# Fitting a minibinder to a SnoaL-like domain

How does a small helical protein grip a surface where alanines and a glycine offer little to hold, and oily side chains lie among charged ones? This site on a SnoaL-like domain-containing protein from Actinomycetes asks a binder to cover nonpolar surface without stranding polar groups away from water.

The target sequence: MTDDAVRRVFQSVDSFDPGEFVRLLADDATLVFGNAEPMTGREAIAAGLRAFFSTIGGLRHRIVRNWQVDADIIAETEVTYRRLDGKDVSVVAVSIWRTRDDGLITDYRIFVDLAPVYIV

The starting 93-residue minibinder: SLKELILELEPEVGEIFGYDPDELTEAALEGIVKFVKAIAPFMAKIIEILLKAMGYSDEEAEEYLGVDIDSLSPEEAFKIFLEVLREYRERNQ

The predicted pose of the binder on its target:
Amino acid sequence: MTDDAVRRVFQSVDSFDPGEFVRLLADDATLVFGNAEPMTGREAIAAGLRAFFSTIGGLRHRIVRNWQVDADIIAETEVTYRRLDGKDVSVVAVSIWRTRDDGLITDYRIFVDLAPVYIV
Amino acid sequence: SLKELILELEPEVGEIFGYDPDELTEAALEGIVKFVKAIAPFMAKIIEILLKAMGYSDEEAEEYLGVDIDSLSPEEAFKIFLEVLREYRERNQ
């Protein structure tokens, strides 16, 4: 069911290993982070996530609500980021992804404001 | 450009981001460049967080940087980020 699929996606991200997350993606999937340019392909996406993970100490999603509209899954989450200084910061975020018939994700979009994570 | 800078710093980028020598392909480079551009507005704050986590006072952090970090180009800020992150990891081994 949709809840299990959403849980699996965020468990893969929360593993803090981009290699686990990109296994859920199609080979030519796109990922869009906020207003950034799209990253295409598992390798580019994993490298981009690895660079992002270098700016934090870890993360954990709490799923608030989710919906499915046709092949699109929409997940509202609260994300707790562990900062490199050891402090935890929680923000709200929405992820939207499209699932192909074989279960692989073809499009993944993340809507989040990271500014609170990097407040000095 | 960020792409040219990352290519010039390839050994350091691989070490810091955990890539084996052959893993920094054109696709991986593109992903890194796109993400660094996305977080560029926060880079100054990330560097400051790292310096304070290492115990630098505000005064010591300014001395370490030697410049107004908010005036740096994205390329200069990214280079400083890599240097500071490497020192942070060495201290927390």

All structures and outcomes here come from computation rather than measurement. Each variant makes one replacement in the binder and is compared with the current lead, the best design so far.

## Helix 2 and the target's central patch

With tyrosine in place of Lys34, does predicted binding go down?

Prediction: No, it stays level. The lysine lies against target Glu37, Pro38 and Met39, hydrogen-bonding to the Pro38 backbone. Tyrosine bonds instead to the backbones of target Phe33 and Glu37, apparently an even trade. Lysine stays.

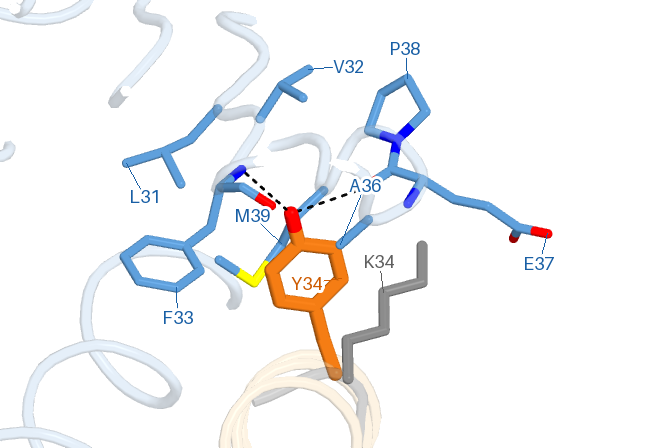
Tyrosine (orange) in place of binder Lys34 (gray), with target residues in blue, including Phe33, Glu37, Pro38 and Met39. These views use one predicted model apiece and draw its polar contacts as dashes; only those that persist from model to model count as bonds in the text.

With methionine in place of Phe35, is the binder expected to attach better?

Prediction: Yes, it attaches better. Methionine keeps the ring's contacts with target Gly48, Ala51 and Phe52 and also reaches Phe33. Elsewhere, binder Ala38 meets target Ala36, and binder Phe81 meets target Ser54. A flexible nonpolar chain may settle here more easily than a rigid ring. This variant becomes the current lead.

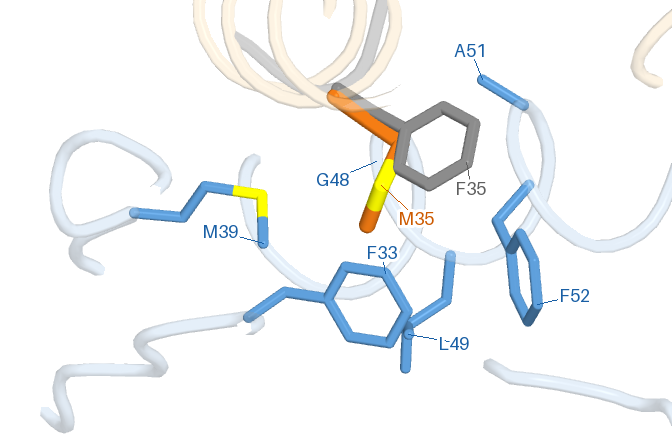
Methionine in place of binder Phe35, with target Phe33, Gly48, Ala51 and Phe52.

Is modelled binding impaired by leucine in place of Ile39?

Prediction: No, it is preserved. Isoleucine only grazes target Ala51, Phe52 and Thr55. Leucine, its differently branched isomer, rests more firmly on Phe52, but to no evident advantage, so isoleucine remains.

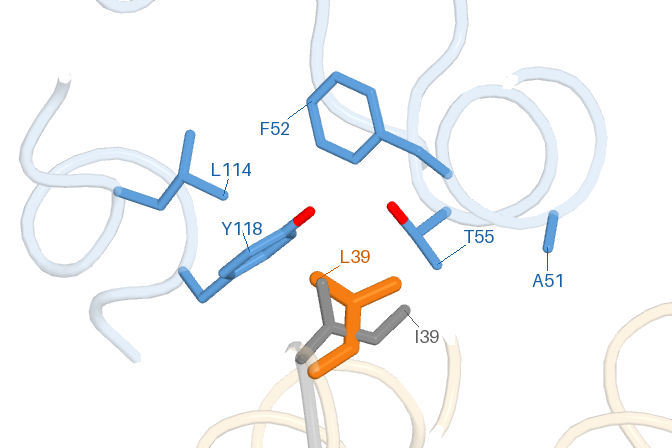
Leucine in place of binder Ile39, with target Ala51, Phe52 and Thr55.

## The far end of helix 2

Is tyrosine in place of Leu50 worth pursuing for predicted binding?

Prediction: No, it binds worse. Leucine sits against target Leu84. Tyrosine keeps that contact and hydrogen-bonds to the backbone of target Ser54, but binder Ala53 loses touch with target Asp85. The larger ring may prop the surfaces apart, costing more than the bond returns. Leucine stays.

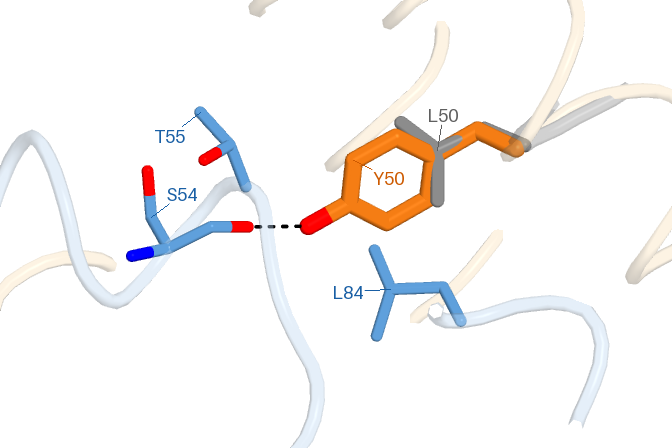
Tyrosine in place of binder Leu50, with target Ser54, Thr55 and Leu84.

Does computed binding fall with methionine in place of Lys45?

Prediction: No, it holds level. Lysine lies along target Tyr118 and Val120, while methionine keeps only Tyr118. An uncharged chain of similar length seems to offer no net gain, and the lead is unchanged.

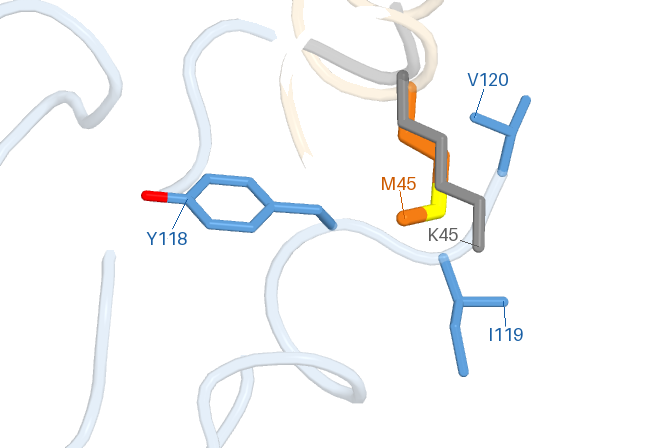
Methionine in place of binder Lys45, with target Tyr118, Ile119 and Val120.

## The start and middle of helix 2

Does methionine in place of Ala28 make the modelled binder attach better?

Prediction: No, about as before. Alanine skims target Glu43 and Ala47. The longer methionine presses on both, but binder Thr25 no longer rests against Glu43, which may cancel the gain. Alanine is kept.

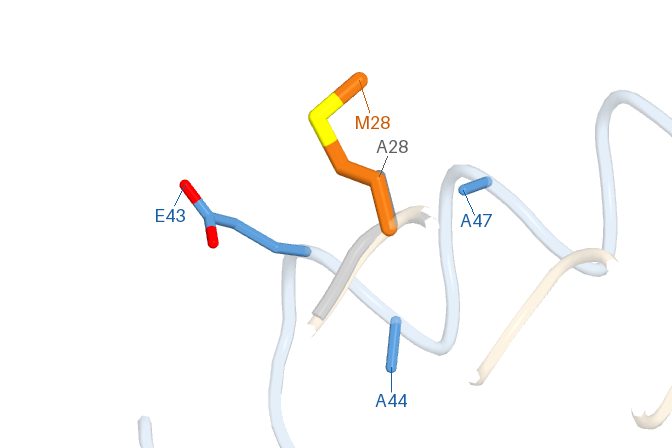
Methionine in place of binder Ala28, with target Glu43, Ala44 and Ala47.

Is predicted binding impaired by serine in place of Ile32?

Prediction: No, it is preserved. Isoleucine covers target Ala47, whereas the small, polar serine hardly reaches Ala47, Gly48 or Ala51. That nonpolar contact appears dispensable, though the lead retains it.

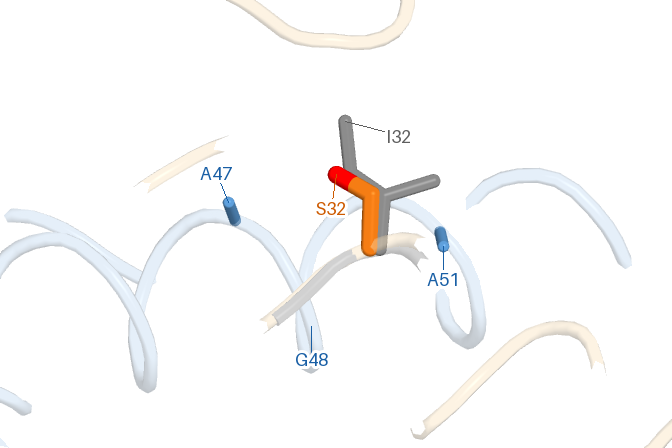
Serine in place of binder Ile32, with target Ala47, Gly48 and Ala51.

Is valine in place of Ile39 worth pursuing?

Prediction: Not for binding, which is computed to be unchanged. The shorter valine keeps only a glancing contact with target Phe52, and binder Phe81 parts from target Thr55. The trimming is tolerated but not adopted.

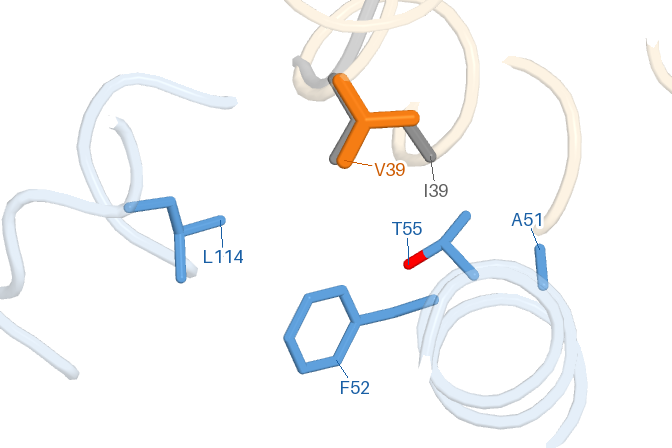
Valine in place of binder Ile39, with target Ala51, Phe52 and Thr55.

With histidine in place of Ile39, does expected binding drop?

Prediction: No, it stays level. Where isoleucine merely brushes the surface, histidine meets target Phe33, Phe52 and Tyr118, and binder Met35 gains target Met39. The cost of burying a polar ring may offset these contacts. Isoleucine stays.

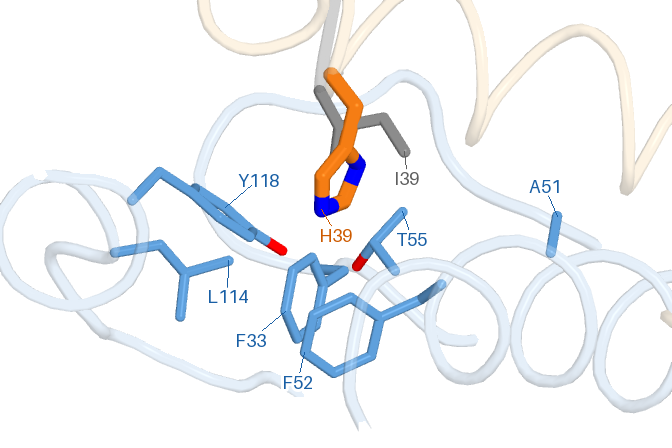
Histidine in place of binder Ile39, with target Phe33, Phe52 and Tyr118.

## The target's tail and the binder's flanking helices

With valine in place of Lys45, is the binder predicted to hold on better?

Prediction: No, much as before. Valine adds target Ile119 to the lysine's partners, Tyr118 and Val120. A nonpolar side chain looks well matched to this oily tail, yet it does not displace the lead.

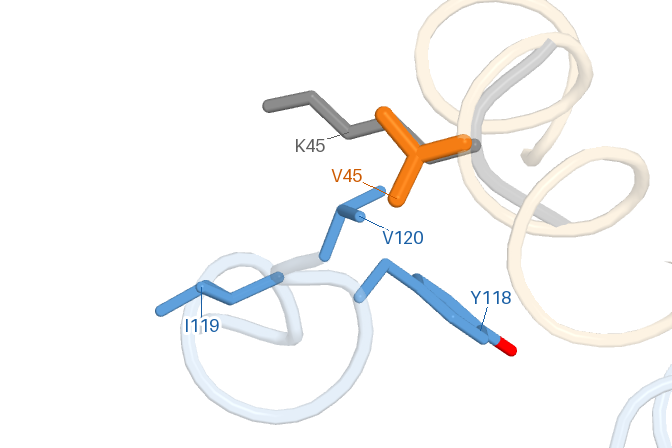
Valine in place of binder Lys45, with target Tyr118, Ile119 and Val120.

Does leucine in place of Phe17 impair computed binding?

Prediction: No, it is preserved. From helix 1, phenylalanine leans on target Ala51, while the smaller leucine only brushes Arg50, Ala51 and Ser54. The ring stays, although it seems to contribute little.

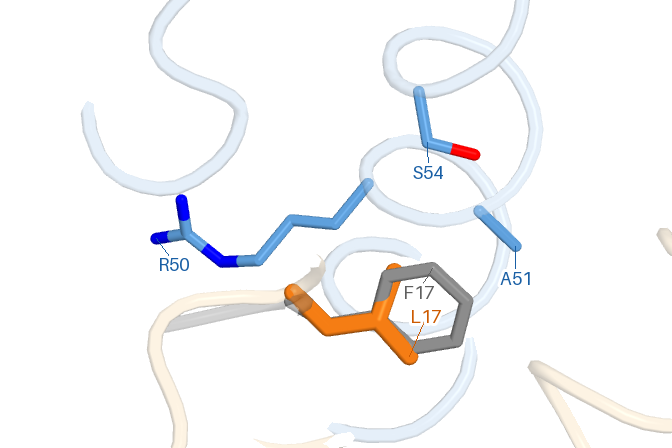
Leucine in place of binder Phe17, with target Arg50, Ala51 and Ser54.

Is tryptophan in place of Lys45 worth following up?

Prediction: Not for binding, which is modelled as unchanged. Like valine, tryptophan touches target Ile119 as well as Tyr118 and Val120. Such different sizes faring alike suggests a roomy edge. The lead stands.

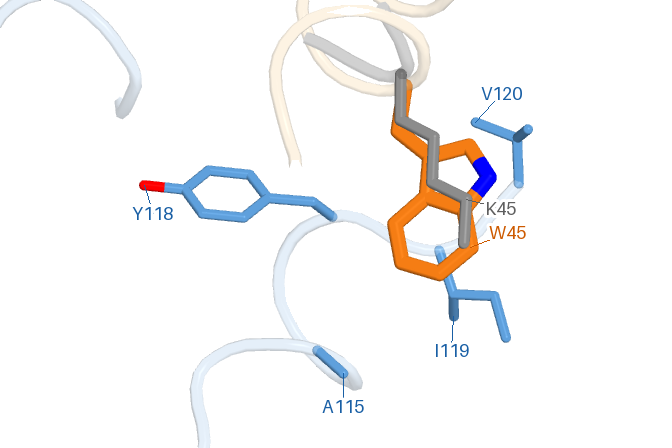
Tryptophan in place of binder Lys45, with target Ala115, Tyr118, Ile119 and Val120.

Does predicted binding decline with asparagine in place of Leu85?

Prediction: No, it remains level. This helix 4 leucine scarcely reaches target Ser54, whereas asparagine hydrogen-bonds to that residue's backbone. The bond may only repay those given up to water, and leucine is retained.

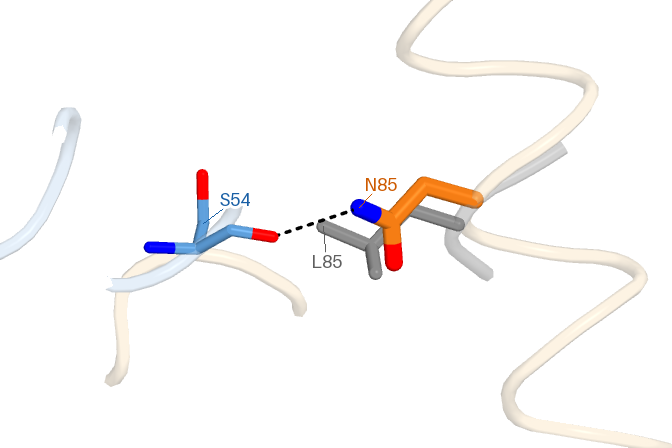
Asparagine in place of binder Leu85, with target Ser54.

## Along the target's helix and out to the rim

Is attachment expected to improve with phenylalanine in place of Ile32?

Prediction: No, it is about as before. The ring keeps target Ala47 and adds Ala51, but binder Phe17 loses its own contact with Ala51. One side chain seems simply to take over from another, so isoleucine remains.

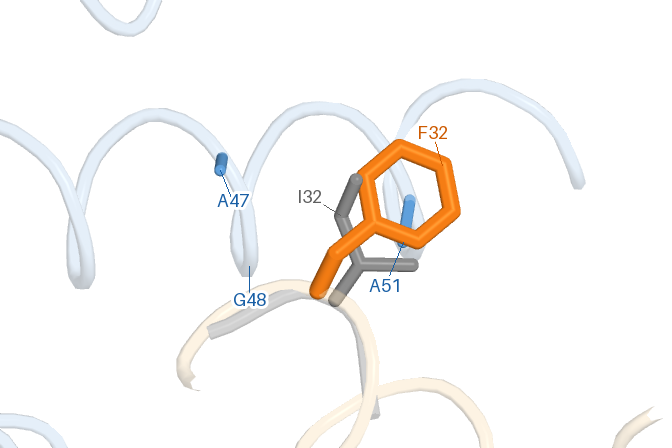
Phenylalanine in place of binder Ile32, with target Ala47, Gly48 and Ala51.

Is modelled binding impaired by leucine in place of Tyr88?

Prediction: No, it is preserved. In the current lead this helix 4 tyrosine only grazes target Leu84, and leucine makes no lasting contact. There is probably little to lose. Tyrosine stays.

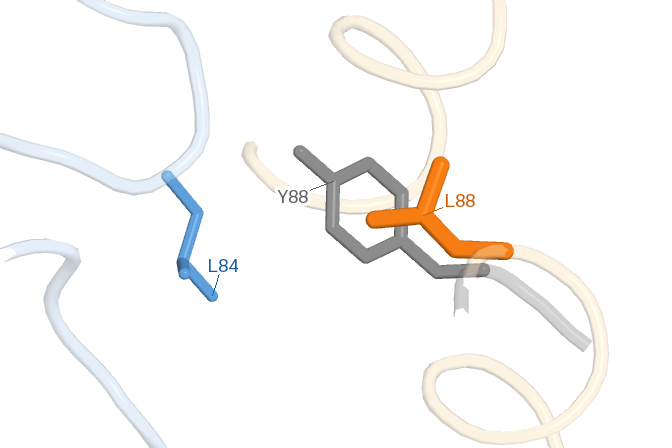
Leucine in place of binder Tyr88, with target Leu84.

Does serine in place of Gly31 deserve pursuing?

Prediction: Not for binding, which is predicted to be unchanged. The helix 2 glycine lightly touches target Met39, Ala44 and Gly48. Serine fits against Met39 and Ala44 and bonds to the latter's backbone. However, binder Thr25 loses its hydrogen bond and packing with target Glu43, and binder Lys34 leaves target Met39. These changes apparently balance, and glycine is kept.

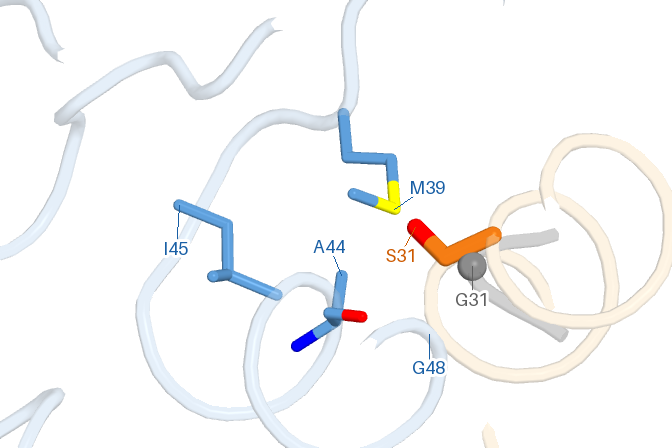
Serine in place of binder Gly31, with target Met39, Ala44 and Gly48.

With asparagine in place of Lys45, does predicted binding go down?

Prediction: No, it goes up instead. Asparagine keeps target Tyr118 and gives up Val120. Elsewhere, the backbone of binder Gly18 hydrogen-bonds to target Arg50, binder Phe42 reaches target Ile119, and binder Tyr88 settles on target Leu84, while binder Phe81 leaves target Ser54. Losing the charge cannot be the whole reason, since methionine, valine and tryptophan lose it too. A short polar side chain may let the binder seat differently, but the local contacts do not explain the gain. This variant becomes the current lead.

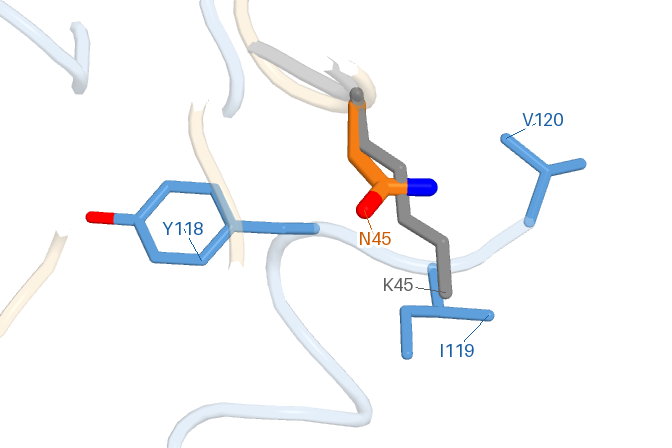
Asparagine in place of binder Lys45, with target Tyr118, Ile119 and Val120.

## The whole interface

The best design carries methionine in place of Phe35 and asparagine in place of Lys45. It is predicted to bind far better than the starting design, with a confidently modelled interface.

Its sequence: SLKELILELEPEVGEIFGYDPDELTEAALEGIVKMVKAIAPFMANIIEILLKAMGYSDEEAEEYLGVDIDSLSPEEAFKIFLEVLREYRERNQ

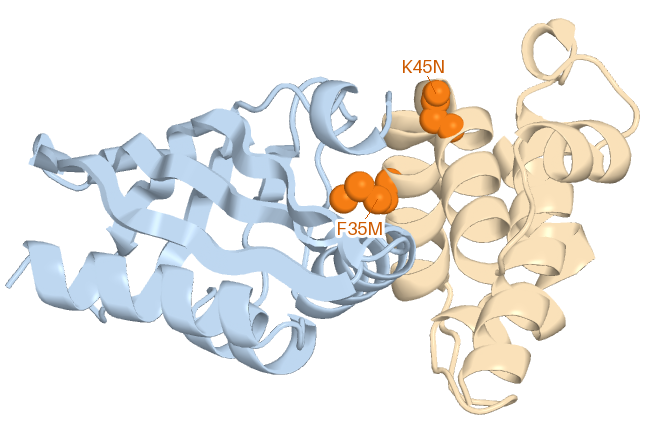
The final complex, with the target pale blue, the binder pale orange, and binder Met35 and Asn45 as orange spheres.

What does this target want? The predictions favor a largely nonpolar face on helix 2, with flexible methionine at binder position 35 against target Phe33, Gly48, Ala51 and Phe52. Binder Phe42, Ile46 and Ile49 gather around target Tyr118, though no variant tests them. At binder position 45, short, polar asparagine is favored over lysine and the nonpolar side chains tried. At position 50, leucine is favored against target Leu84, and the bulkier tyrosine is best avoided.

Binder positions 17, 28, 31, 32, 34, 39, 85 and 88 tolerate the replacements tried without predicted benefit. The predictions therefore argue against adding bulk or hydrogen bonds for their own sake, especially where a new contact displaces an existing one.